Mutations in a minibinder against a YcgL domain protein

The target is the YcgL domain-containing protein DFR30_0447 from Gammaproteobacteria.

Target sequence: MRMQCLVYKSLRQFDYYLFVKKGEDMERVPDALKTLLGNLEFVTDVELHDQRKLAQADVVEVMAQIEAEGYYLQMPPRQGLDHDIS

Starting binder sequence: PSKREKLKNAIAELLVIFHKGGYPTKGQMKFYAGFFYEAFKNDDDYERYDTLEEFEKFFNEEVIPEAKRRIQ

Everything said here about binding, structures and outcomes alike, comes from computational prediction rather than measurement.

The first design carries Ile17Leu in the binder's helix 1 and scores below the starting sequence. Ile17 grazes target Pro30, Tyr71 and Leu73, whereas leucine settles against Tyr71 alone. Moving the branch point of the side chain may trade a broad, light fit for a less useful local one. The starting binder remains the parent sequence, the best so far and the basis for the next mutation.

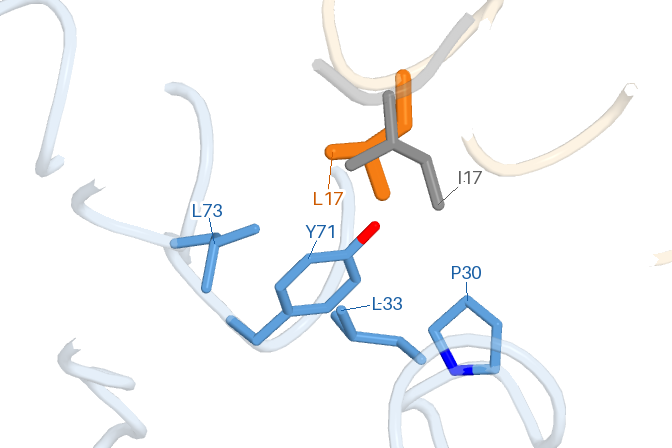
Ile17Leu beside target Pro30, Leu33, Tyr71 and Leu73, with the old side chain gray, the new one orange and target residues blue. The close-ups each come from a single predicted structure, whose polar contacts are dashed; only those that persist from model to model count as bonds in the text.

Phe18Trp, also in helix 1, brings a large predicted loss. Phe18 lies against a hydrophobic patch formed by target Leu36, Leu73 and Met75. With tryptophan, the binder can no longer be placed reliably on the target, so the larger ring is probably a poor fit for this patch.

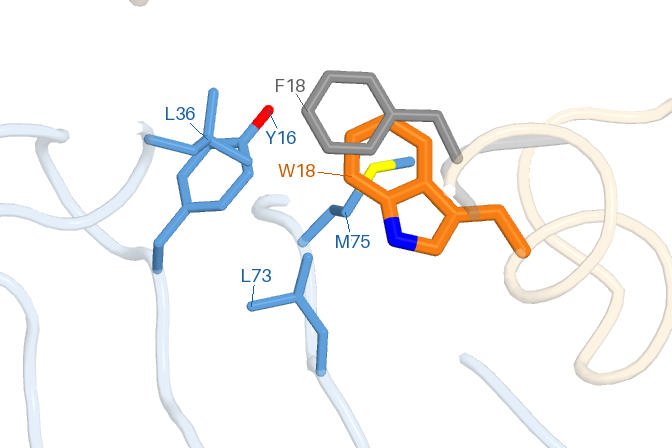
Phe18Trp with target Tyr16, Leu36, Leu73 and Met75.

With Asp50Glu, the design scores level with the parent sequence and is not kept. Neither acid makes a lasting target contact from this binder loop, so the extra methylene has little to act on.

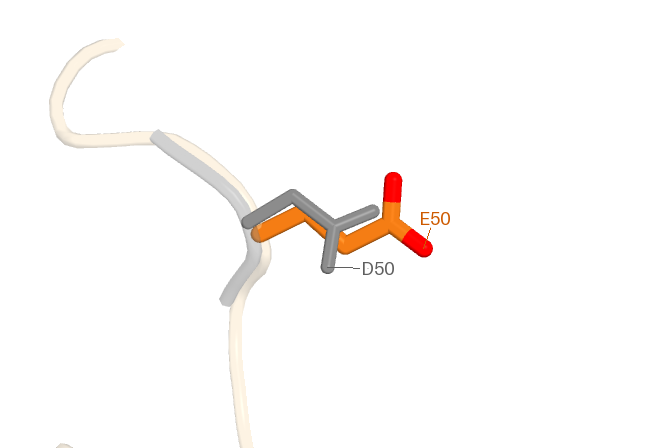
Asp50Glu, with no target residue near enough to draw.

Ala10Val/Phe18Tyr/Gln28Asn/Phe31Glu scores below the parent sequence. The binder shifts, bringing its Val10 and Glu13 against target Ala32, while its Tyr23 meets target Met75 and hydrogen-bonds to the backbone of Leu73. However, Tyr18 loses the contact that phenylalanine makes with target Leu36. In helix 2, position 31 gives up target Arg78, and both Glu31 and Asn28 only skim target Leu81. A hydroxyl may be unwelcome in the hydrophobic patch, but no single mutation can be blamed.

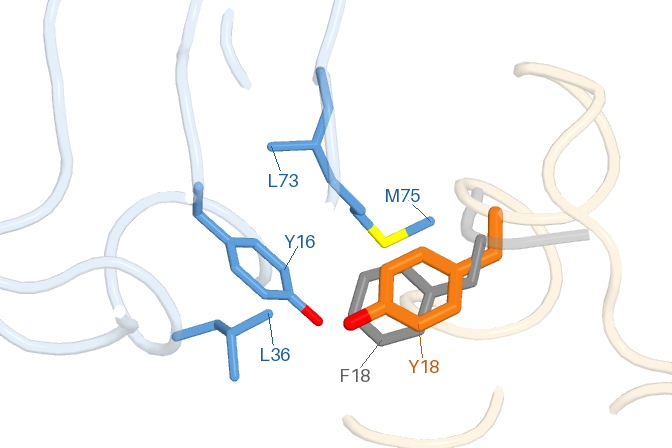
Phe18Tyr with target Tyr16, Leu36, Leu73 and Met75.

Leu14Met/Gly27Trp/Asp43Tyr/Tyr46Leu gives a large predicted loss, and no dependable model of the complex emerges. In the parent sequence, Leu14 of helix 1 nestles among target Ala32, Leu33 and Leu36. Binder loop residues Asp43 and Tyr46 merely brush target Thr35, and binder Gly27 has no regular partner. Replacing the well-seated leucine is a plausible cause, though the mutations are not tested separately.

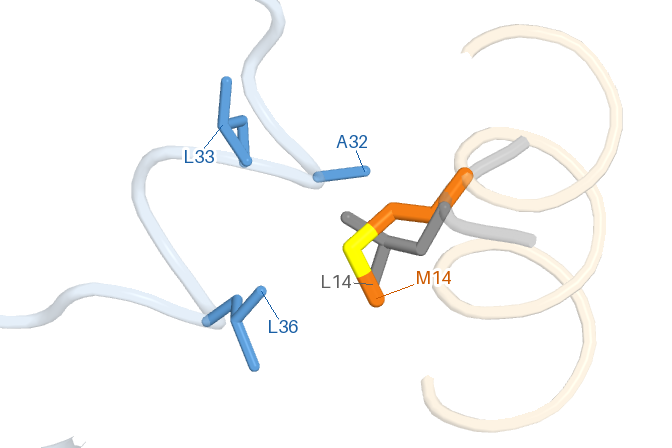
Leu14Met with target Ala32, Leu33 and Leu36.

Asp45Asn leaves the prediction essentially unchanged, and the parent sequence stays. The mutation removes a negative charge from a binder loop position where neither side chain engages the target consistently.

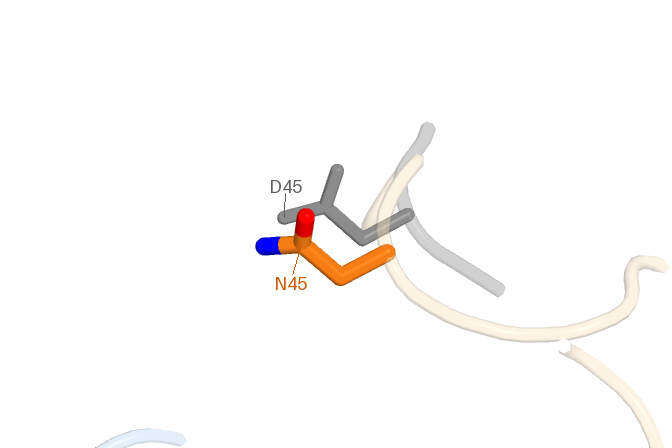
Asp45Asn, with no target residue within drawing distance.

Tyr32Phe, in helix 2, scores about the same as the parent sequence. Neither ring holds a steady contact with the target. The binder shifts so that its Tyr23 meets target Met75 and its Glu38 makes a backbone hydrogen bond to target Arg12, but these additions bring no net benefit and the mutation is dropped.

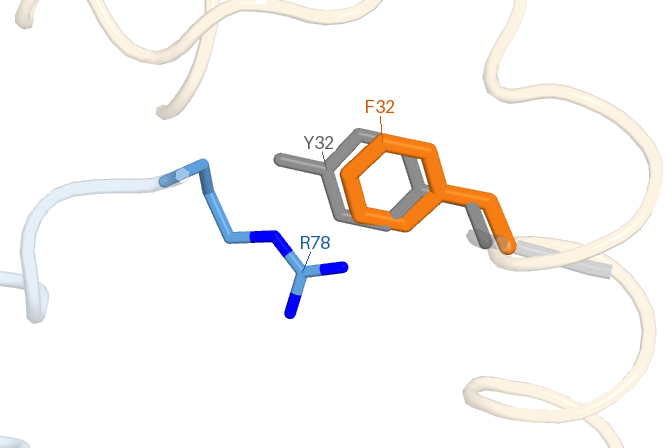
Tyr32Phe with target Arg78.

Tyr23Arg/Pro24Val/Phe31Asp/Thr51Ser yields a predicted gain and becomes the parent sequence. In a shifted pose, binder loop residue 23, previously without a stable partner, lies along target Met75 and hydrogen-bonds to the backbone of Met75 and Pro76. Asp31 forms a salt bridge with target Arg78, where phenylalanine only rested against it, and binder Phe35 picks up target Tyr16. Val24 and Ser51 make no lasting contacts, although removing a proline may let the loop rearrange. Both charge pairing and backbone recognition could help, and this design does not separate them.

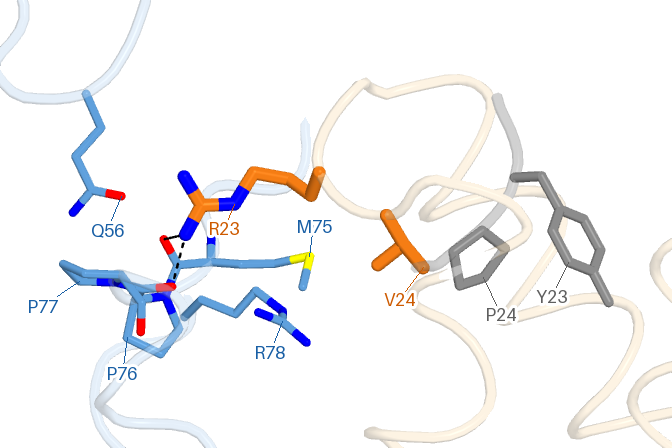
Tyr23Arg and Pro24Val, with the old binder laid onto the new pose, near target Gln56, Met75, Pro76, Pro77 and Arg78.

Arg23Tyr restores the original residue and scores above the parent sequence, which it replaces. Tyrosine keeps both the contact with target Met75 and the hydrogen bond to its backbone, while the bond to target Pro76 disappears. Arginine is therefore not needed for the advance over the start, which the other three mutations deliver as a group. A rigid aromatic ring may suit the methionine surface better than a flexible, charged chain.

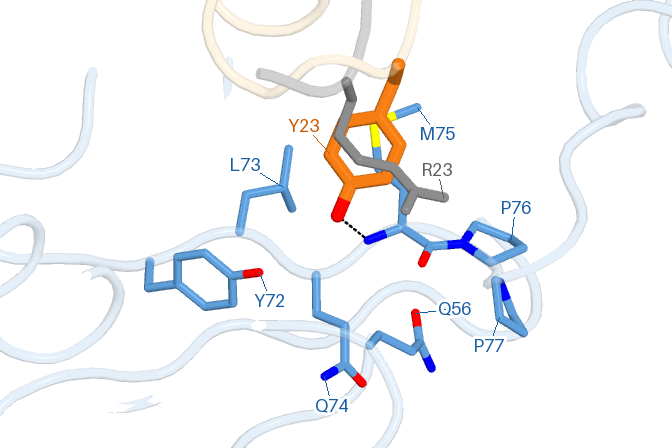
Arg23Tyr with target Gln56 and the stretch from Tyr72 to Pro77.

Gln28His makes no appreciable difference and is not retained. Gln28, in helix 2, hydrogen-bonds to target Asp82, while histidine finds no regular partner. The bond seems to be worth little, as is common when water can satisfy the same polar groups.

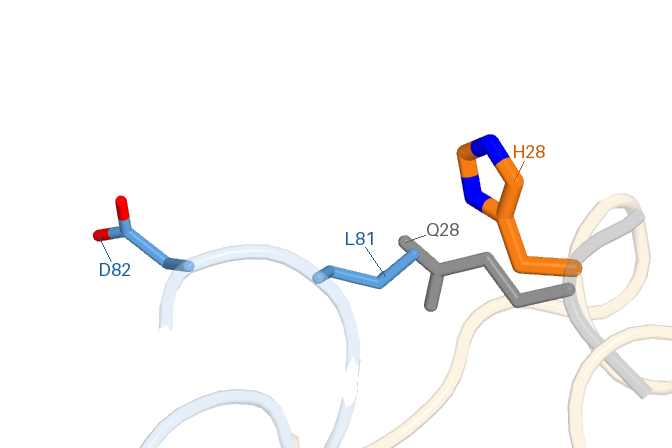
Gln28His with target Leu81 and Asp82.

For Ala10Leu/Phe18Val/Asp31Ser/Glu38Ser, the outcome is a predicted loss. Val18 retains target Met75 but no longer reaches Leu36 or Leu73. Leu10 meets target Ala32 and Thr35, Ser31 touches target Leu81 and removes a like charge near target Asp82, and Ser38 loses a faint contact with target Arg12. Elsewhere, binder Glu13 and Ile17 settle against target Ala32 and Tyr71, respectively, and binder Phe40 moves from target Thr35 to Leu36. Shrinking residue 18 may outweigh the new contacts, although its effect is not isolated.

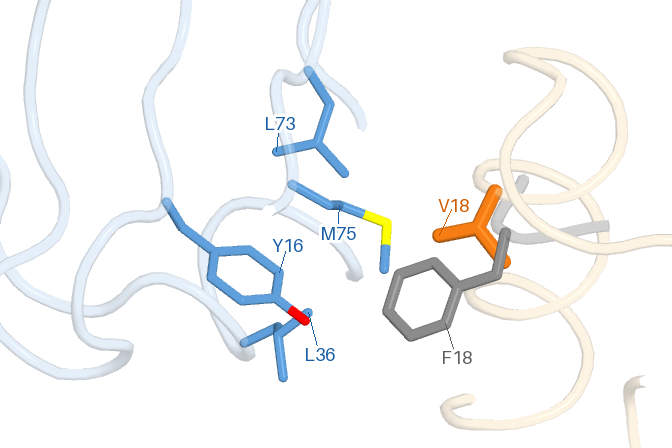
Phe18Val with target Tyr16, Leu36, Leu73 and Met75.

Gly27Ser/Asn42Gln/Ile64Leu/Arg69Lys scores on a par with the parent sequence and is set aside. These positions, in helix 2, a loop and helix 3, lack persistent target contacts before and after. Binder Tyr23 adds a contact with target Gln74, without evident benefit.

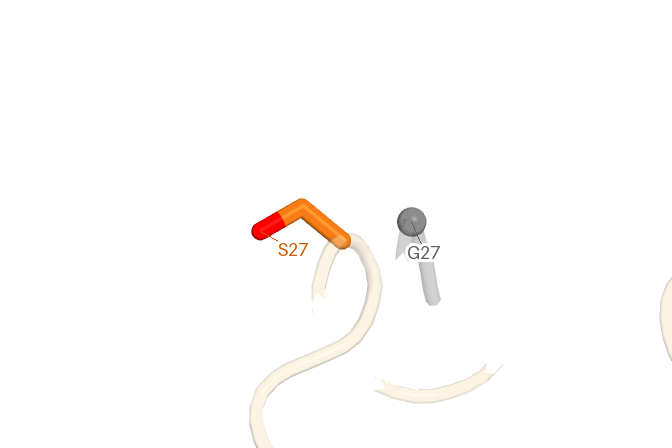
Gly27Ser, with no target residue close enough to show.

Leu14Arg scores far below the parent sequence. Leucine's fit against target Ala32, Leu33 and Leu36 gives way to a complex with no reliable arrangement. This nonpolar face of a target helix presumably cannot repay the cost of stripping water from a long, charged side chain.

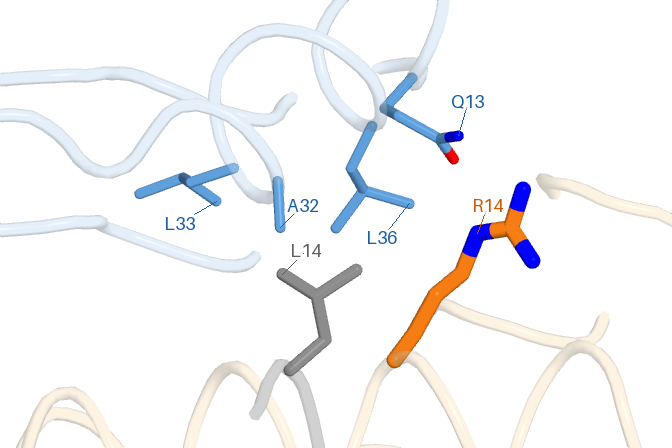
Leu14Arg with target Gln13, Ala32, Leu33 and Leu36.

Ile17Val/Gln28Val/Ala39Leu/Asp43Tyr produces a large predicted loss. Val17 sits against target Tyr71 and Leu73, and Leu39 reaches target Leu36 while keeping its backbone hydrogen bond to target Arg12. Tyr43 hydrogen-bonds to that arginine and touches target Thr35, and binder Glu13 gains target Pro30 and Ala32. Against this, residue 28 loses its bond to target Asp82, and binder Phe35 leaves target Gln13. The contacts do not explain so large a drop.

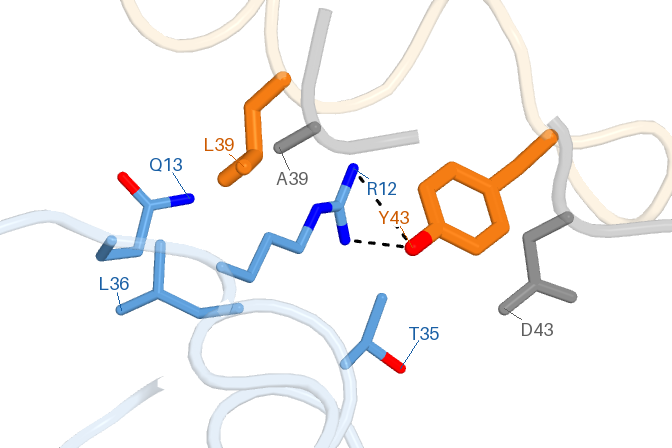
Ala39Leu and Asp43Tyr with target Arg12, Gln13, Thr35 and Leu36.

Phe35His, in helix 2, scores below the parent sequence. Phenylalanine spans target Gln13 and Leu36, whereas histidine keeps Leu36, loses Gln13 and hydrogen-bonds to target Tyr16. The new bond apparently fails to compensate for a smaller, more polar contact surface.

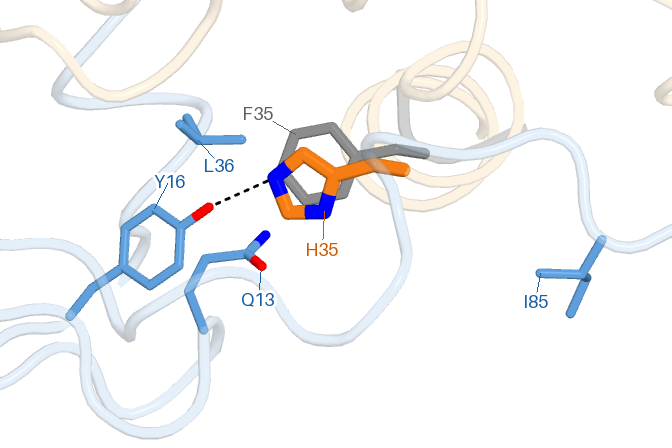
Phe35His with target Gln13, Tyr16, Leu36 and Ile85.

Phe35Met gives a predicted gain and is carried forward. Methionine preserves the contacts with target Gln13 and Leu36. Around it, binder Phe36 and Ala39 now close onto target Leu36, and binder Tyr23 meets target Gln74. A flexible side chain that, unlike histidine, remains nonpolar may let helix 2 seat more snugly.

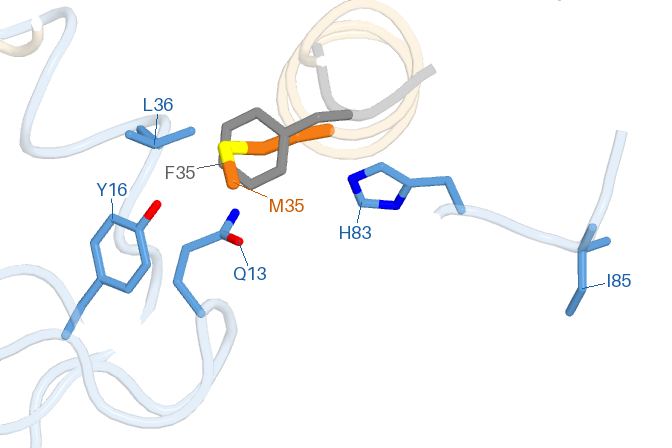
Phe35Met with target Gln13, Tyr16, Leu36, His83 and Ile85.

This last design is the best overall. It differs from the start by Pro24Val/Phe31Asp/Phe35Met/Thr51Ser, scores far above it and has a confidently predicted interface.

Final binder sequence: PSKREKLKNAIAELLVIFHKGGYVTKGQMKDYAGMFYEAFKNDDDYERYDSLEEFEKFFNEEVIPEAKRRIQ

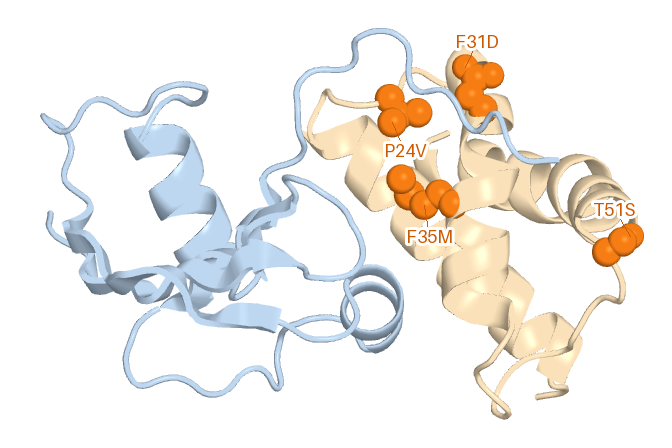
The final complex, with the target pale blue, the binder pale orange and side chains that differ from the start as orange spheres.

The predictions favor a binder that surrounds target Leu36 with well-fitted nonpolar side chains. On binder helix 1, this means leucine at 14, facing target Ala32, Leu33 and Leu36, and phenylalanine at 18, bridging to target Leu73 and Met75. On helix 2, methionine at 35 is preferred to phenylalanine, and phenylalanine to histidine. Binder Phe36 and Ala39 complete the cluster, with the Ala39 backbone bonded to target Arg12 and binder Phe40 covering target Thr35. Beyond this core, the predictions favor tyrosine over arginine at binder position 23, where it hydrogen-bonds to target Tyr72 and the backbone of Leu73 and Met75. Aspartate at 31 pairs with target Arg78, though its benefit is seen only together with other mutations.

The changes to avoid are arginine at 14, leucine at 17, tryptophan at 18 and histidine at 35. Methionine at 14 and tyrosine or valine at 18 are also suspect, but appear only in combinations. Conservative mutations away from the interface change little, and added contacts alone do not ensure better predicted binding.